Single substitutions in a minibinder against molybdenum cofactor guanylyltransferase

Target, molybdenum cofactor guanylyltransferase from Gammaproteobacteria: MMQSSLIENMAMNPVNFSLLILAGGKATRMQGQDKGLVLWQGKPLVEHIIGRIRCTDIVISCNRNHAHYHYYGRTVSDQQSDFWGPLAGIASGLAQCQHDWVLVVACDMPSLPHDIAQRLANARQTDTQVVIAHDGEHLQSLCFLARKDLYLSAQTAISKGQRAVYSWLLERNHQIVYIDDAHAFDNINRLS

Starting design, a 63-residue minibinder: MITEDQLEFLEFRLDVIIEAARDGEDEKFIIIAVANFLRLVAYYSGDKDYEKLAKELEKEVKQ

Predicted structure:
Amino acid sequence: MMQSSLIENMAMNPVNFSLLILAGGKATRMQGQDKGLVLWQGKPLVEHIIGRIRCTDIVISCNRNHAHYHYYGRTVSDQQSDFWGPLAGIASGLAQCQHDWVLVVACDMPSLPHDIAQRLANARQTDTQVVIAHDGEHLQSLCFLARKDLYLSAQTAISKGQRAVYSWLLERNHQIVYIDDAHAFDNINRLS
Amino acid sequence: MITEDQLEFLEFRLDVIIEAARDGEDEKFIIIAVANFLRLVAYYSGDKDYEKLAKELEKEVKQ
């Protein structure tokens, strides 16, 4: 009872956020197909993600199929993502988001908790820049809630040759939230 | 013809837009979301008139 009441009180301030889906780069292709548009259980992967997370400002970082992704949100090209990996898509995508806080997710995690953004937001402290999901075994470096203005930090990191999202996240003022759901962060890596 | 799963997704997207409008979201963001919704209707139905409407709405935001 008391724990349930406390959780309800902590969640009474809904987070306003943008959703950034990372669908660019060579790692997001499956056998020449754009992974975000691969059908899984009859629907494109990106549609599964969007159907689980209530958000109006949706930005999709992609280098191909802009017209198709435009059905789901605004698109942004990351001309560097094929060369510099996900950090480049994070930099360009964050810059285009409308809200100060952005939920950043990979396009291949269709089973995220519906309330993931709020769960991450509830862990923020005064100087928190990013809140990162953890599944109990691994830090999920492509599932985090970040300040939009971190796009400047990401651009700087890229200019210095940094490619690893994991280390970039840990160098920020961060918090970690454990999501006790064995399948929440399962990646889809096969064509159906 | 729009499938049941497509209709459910459209209803979900529309409900999100309505909730954001009730919560006072910036009109520009709402109009962009409605344009995306119309593009999705055009895609599912095959009726390109909805895409034309979406483009017209986007012009209002850019003005």

All structures and effects on binding described here are inferred by computation, and none has been measured.

1. The first mutant is p.Ala20Leu, in helix 1 of the binder, where the alanine only grazes target Thr56. It comes out far behind the starting design in the prediction. The leucine rests against target Cys55 and Thr56, and binder Glu25 gains a hydrogen bond to Thr56, but binder Asn36 loses its hydrogen bond to the backbone of target His70. The larger side chain may act as a wedge, adding local contact while shifting the binder elsewhere.

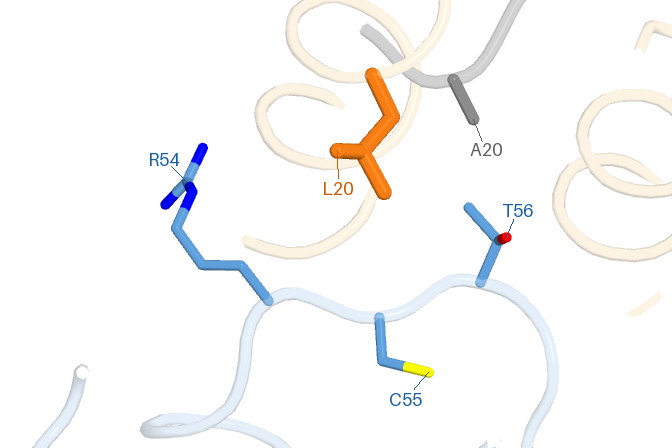
Close-up of p.Ala20Leu with target Arg54, Cys55 and Thr56, showing the old side chain in gray, the new one in orange and the target's residues in blue. Dashes in these pictures mark polar contacts in a single prediction; the text follows the consensus of the predictions, so the two can differ.

2. The change p.Val16Ile adds one carbon to a helix 1 residue that lies against target Arg54 and Cys55. Predicted affinity is much lower. The isoleucine still meets Arg54 but exchanges Cys55 for Thr56. Since the two side chains are chemically alike, the likely problem is size, with little spare room beside this target loop.

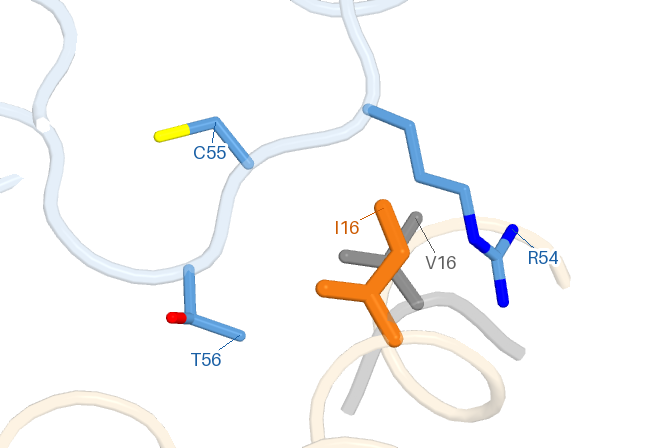
The p.Val16Ile site with target Arg54, Cys55 and Thr56.

3. In helix 2, p.Tyr44Met replaces a tyrosine that forms a hydrogen bond with target Glu47. Computed binding goes up, and this mutant becomes the best design so far. The methionine makes only slight contact with Glu47, and the gains appear in helix 1: binder Phe12 now also lies against target Arg52 and Ile53, and binder Arg13 adds a hydrogen bond to the backbone of target Ile50. In helix 2, binder Ile32 leaves target Arg74 and binder Asn36 loses its bond to the backbone of target His70. Replacing a rigid ring with a flexible chain may let helix 1 settle more closely. Because the Asn36 bond is dispensable here, its loss alone is unlikely to explain mutant 1.

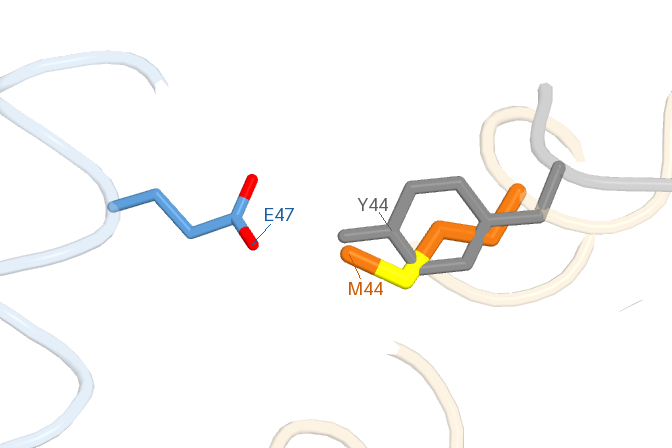
The p.Tyr44Met site with target Glu47.

4. On the design carrying Met44, p.Ile17Lys alters a helix 1 residue at the fringe of the interface, in light contact with target Thr56. The mutant is far less likely to bind, by the model, and cannot be placed on the target with confidence. So slight a contact does not explain the result. The isoleucine may support the binder's own hydrophobic core, where a charged lysine would be costly.

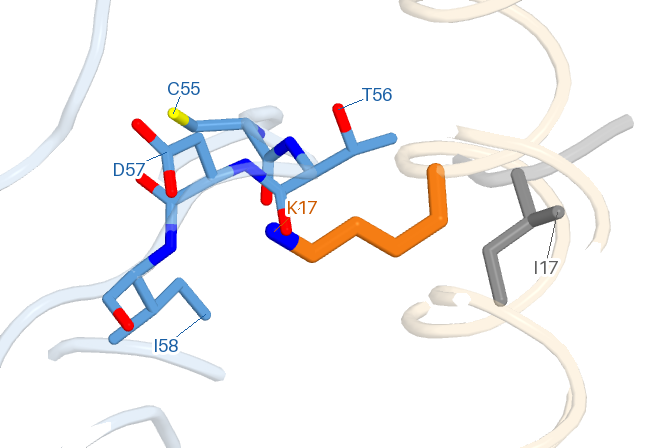
The p.Ile17Lys variant laid onto the earlier design's pose, with target Cys55, Thr56, Asp57 and Ile58.

5. The change p.Val16Glu puts an acid in place of the helix 1 valine, which in the best design so far touches target Arg54, Cys55 and Thr56. It is predicted to be severely damaging. No reliable binding arrangement emerges, so there are no new contacts to interpret. Although a glutamate could in principle pair with Arg54, it is longer than valine and would probably have to bury its charge in a confined space.

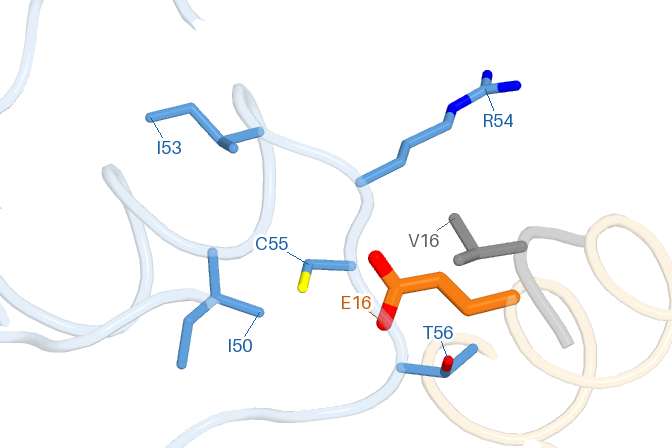
The p.Val16Glu site with target Ile50, Ile53, Arg54, Cys55 and Thr56.

6. At the same position, p.Val16Leu offers target Arg54, Cys55 and Thr56 a hydrophobic side chain that branches farther from the backbone. Computed binding goes down sharply, and the model again leaves the binder's placement uncertain. Leucine generally suits helices better than valine does, so poor helix formation is an unlikely cause. Isoleucine, glutamate and leucine are all larger than valine, which points to a tight limit on size.

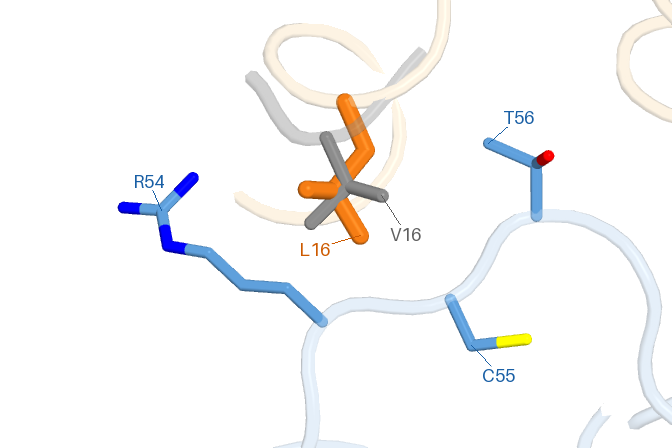
The p.Val16Leu site with target Arg54, Cys55 and Thr56.

7. In helix 3, p.Glu51Arg reverses the charge of a residue that just reaches target Tyr71. The change is predicted to be tolerated, with no clear gain or loss, and is not carried forward. The arginine touches Tyr71 just as lightly, while binder Arg39 gains a hydrogen bond to the backbone of target His70. In this design the position is probably exposed enough to accept either charge.

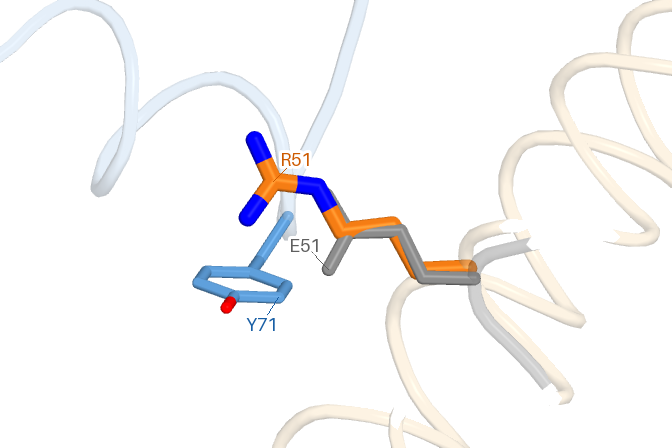
The p.Glu51Arg site with target Tyr71.

8. The mutant p.Glu25Asn shortens and neutralizes a residue in the loop between binder helices 1 and 2, where the glutamate is hydrogen-bonded to target His99. It falls well behind the best design so far in the prediction. The asparagine loses that bond and only brushes target Asn16. Reaching and holding the histidine seems to depend on the glutamate's length, its carboxylate, or both.

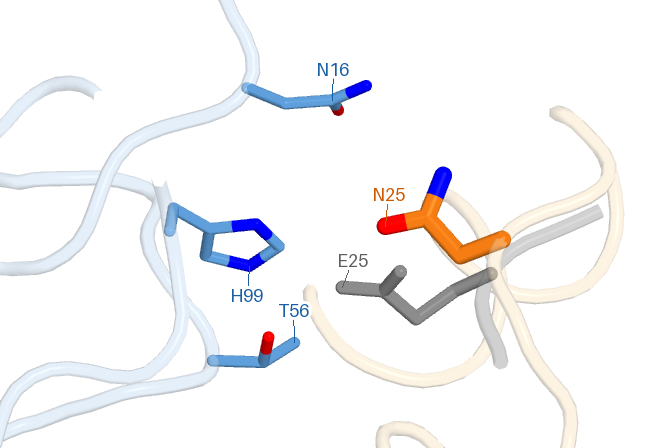
The p.Glu25Asn site with target Asn16, Thr56 and His99.

9. In helix 2, p.Ala33Ile enlarges a residue whose methyl group sits against target Thr56. Predicted affinity is far lower, and the model finds no dependable way to dock the mutant. Where an alanine already reaches the target, the gap is probably narrow, and a bulky, branched side chain could push the two surfaces apart.

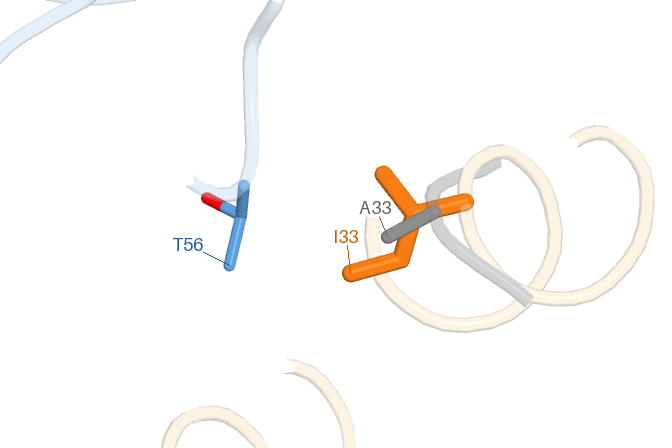
The p.Ala33Ile site with target Thr56.

10. The change p.Arg13Lys keeps the positive charge of a helix 1 residue that forms hydrogen bonds with the backbone of target Ile50, Ile53 and Cys55. By the model, this mutant is much less likely to bind. The lysine lies against Ile50 but makes none of those bonds. Binder Phe12 also withdraws from target Arg52 and Ile53, and binder Arg39 from target Tyr71. Charge alone is apparently insufficient: arginine's broad, flat guanidinium group can donate hydrogen bonds to widely spaced backbone carbonyls, which lysine's compact amino group cannot easily span.

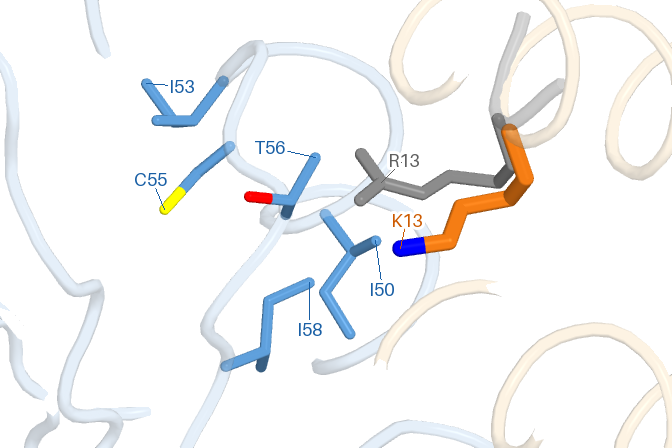
The p.Arg13Lys site with target Ile50, Ile53, Cys55, Thr56 and Ile58.

11. In helix 2, p.Phe29Thr substitutes a small polar residue for a ring that rests on target Gln98 and His99. Computed binding goes down. The threonine contacts target Thr56 and Asp57 instead. Binder Ala20 and Glu25 also engage Thr56, and binder Ile32 returns to target Arg74. Meanwhile binder Phe12 loses target Arg52 and Ile53, and binder Arg13 loses its backbone bond to Ile53. Without the ring as a support, the binder may tilt, gaining contacts at one end at the expense of more valuable ones in helix 1.

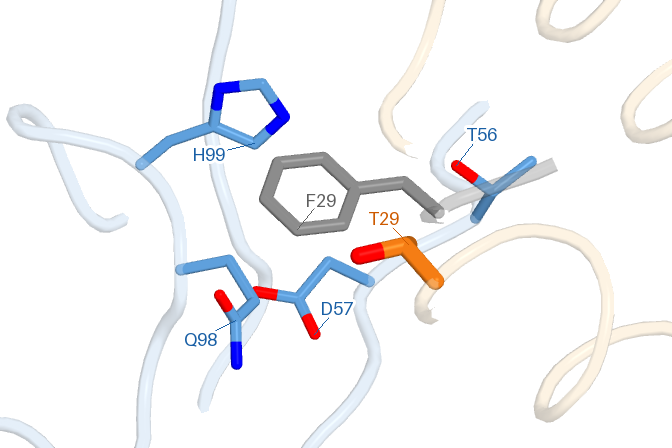
The p.Phe29Thr site with target Thr56, Asp57, Gln98 and His99.

12. The mutant p.Tyr43Leu alters a helix 2 residue that lies against target His68 and Tyr71 and forms a hydrogen bond with His68. It comes out ahead in the prediction and becomes the best design so far, carrying both Leu43 and Met44. The leucine gives up His68 and nestles against target Tyr71 and Tyr72. Binder Glu51 draws closer to Tyr71, while binder Leu40 loses contact with it. A compact aliphatic side chain seems to fit these aromatic rings well enough to outweigh a hydrogen bond that may have been largely exposed to water.

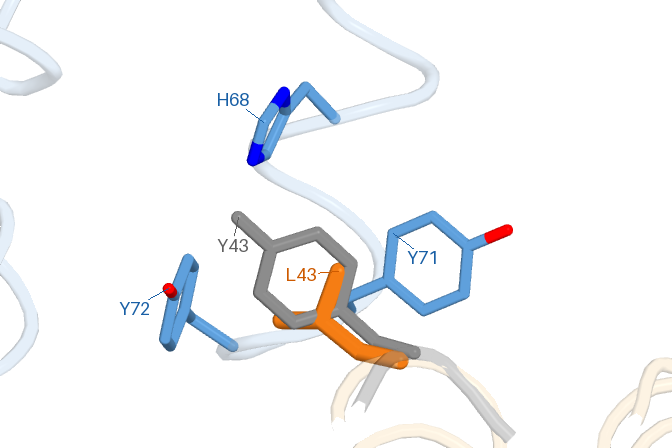
The p.Tyr43Leu site with target His68, Tyr71 and Tyr72.

13. On the design with Leu43 and Met44, p.Phe29Asn replaces the helix 2 phenylalanine, which here leans on target Gln98, with an amide. The change is predicted to be highly damaging. The asparagine makes only glancing contact with target Gln98 and His99. As with threonine, a small polar side chain probably cannot supply the broad surface that the ring presents to this target loop.

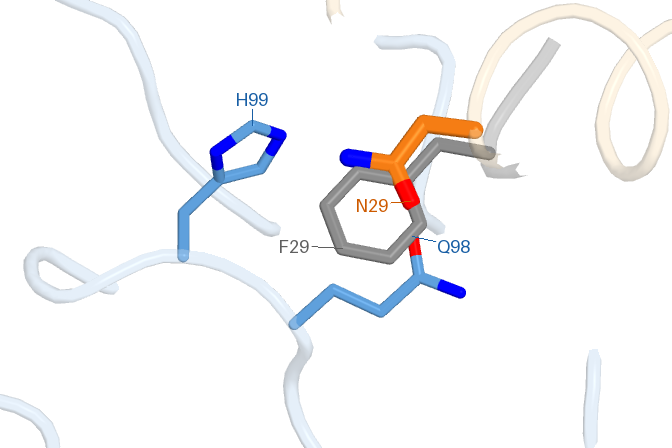
The p.Phe29Asn site with target Gln98 and His99.

14. In helix 1, p.Phe12Thr removes a ring that spreads across target Gly51, Arg52, Ile53 and Arg54. Predicted affinity is lower. The threonine keeps only a faint contact with Arg54. Binder Arg13 loses its bond to the backbone of Ile53, and binder Asp15 loses its salt bridge with Arg54. New contacts of Arg13 with target Ile50 and of binder Leu40 with target Tyr71 do not compensate. The ring likely covers the flat surface left by Gly51 and helps align the neighboring polar interactions.

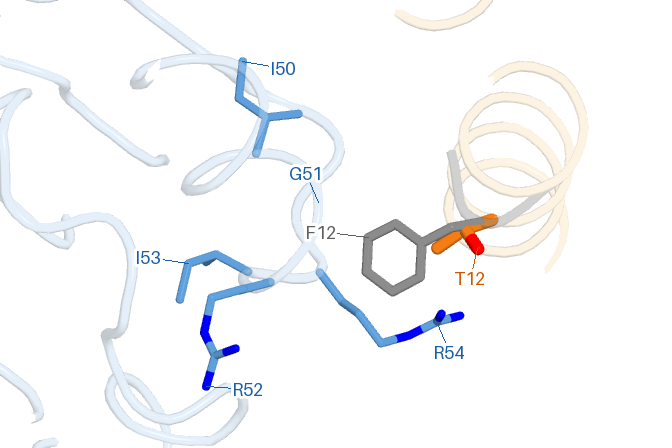
The p.Phe12Thr site with target Ile50, Gly51, Arg52, Ile53 and Arg54.

15. The change p.Arg39Tyr puts an aromatic ring at a helix 2 position in contact with target His70 and Tyr71. The prediction places the mutant far behind the best design so far. The tyrosine touches the same residues, so the contacts do not account for the difference. Arginine's charge or flexibility may matter beside these target rings.

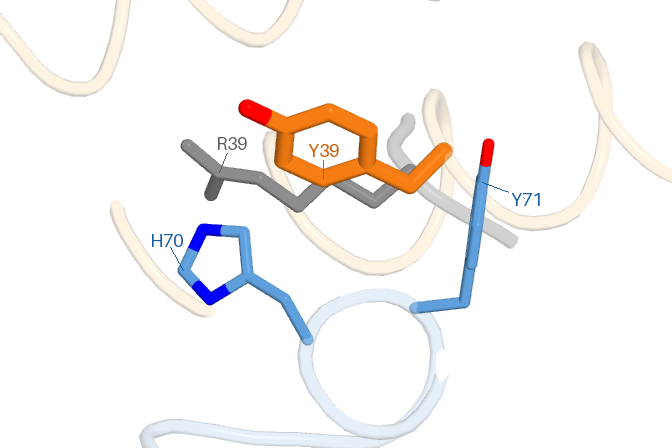
The p.Arg39Tyr site with target His70 and Tyr71.

16. The mutant p.Glu25Trp places a large aromatic residue in the binder loop, replacing the glutamate that is hydrogen-bonded to target His99. Computed binding goes down steeply. The tryptophan lies against target Asn16, Thr56 and His99 and forms a hydrogen bond with Asn16, but has no such bond with His99. Both replacements at this position lose the glutamate's bond to the histidine, suggesting that it is worth more than the added surface.

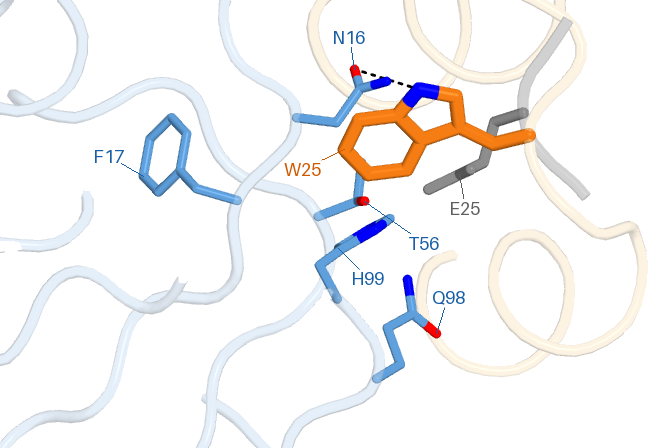
The p.Glu25Trp site with target Asn16, Phe17, Thr56, Gln98 and His99.

The best design overall is p.Tyr43Leu/p.Tyr44Met. It comes out far ahead of the starting design in the prediction, and its interface is modelled with confidence.

Final design: MITEDQLEFLEFRLDVIIEAARDGEDEKFIIIAVANFLRLVALMSGDKDYEKLAKELEKEVKQ

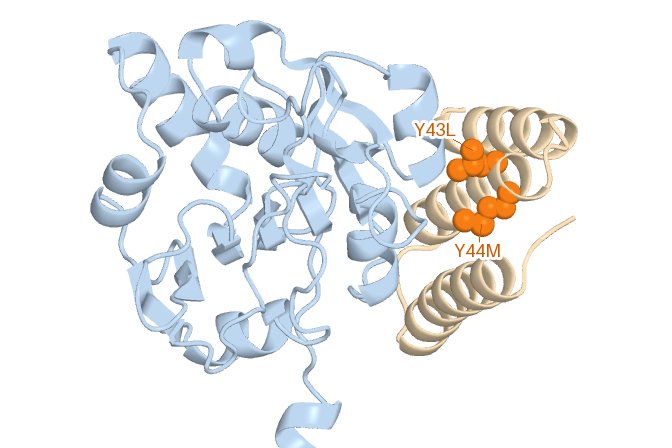
The whole final complex, with the target in pale blue, the binder in pale orange and the side chains that differ from the start as orange spheres.

Against this target, the predictions favor a binder whose first helix fits closely along target Ile50 to Thr56. They favor an arginine at binder position 13 to bond with the target backbone, a broad ring at position 12 over target Gly51 to Arg54, and nothing larger than valine at position 16. Alanine is preferred to bulkier residues at binder positions 20 and 33, near target Thr56, and isoleucine to lysine at position 17. Binder Asp15 and Glu19 form salt bridges with target Arg54, and binder Phe9 covers target Glu47, Ile50 and Gly51, although these positions are not varied here.

Farther out, the predictions favor binder Glu25 bonded to target His99, Phe29 against target Gln98, and Arg39 against target His70 and Tyr71. Binder Leu40, also untested, rests on target Tyr72. Non-aromatic hydrophobic residues are preferred to tyrosine at binder positions 43 and 44, leucine beside target Tyr71 and Tyr72 and methionine near target Glu47, even though each costs a hydrogen bond. Binder position 51 tolerates either charge when tested, before the introduction of Leu43, but its glutamate is hydrogen-bonded to target Tyr71 in the final design. The changes to avoid, by the model, are added bulk against target Arg54 to Thr56, small polar residues in place of binder Phe12 or Phe29, and replacements that give up the hydrogen bonds of binder Arg13 or Glu25.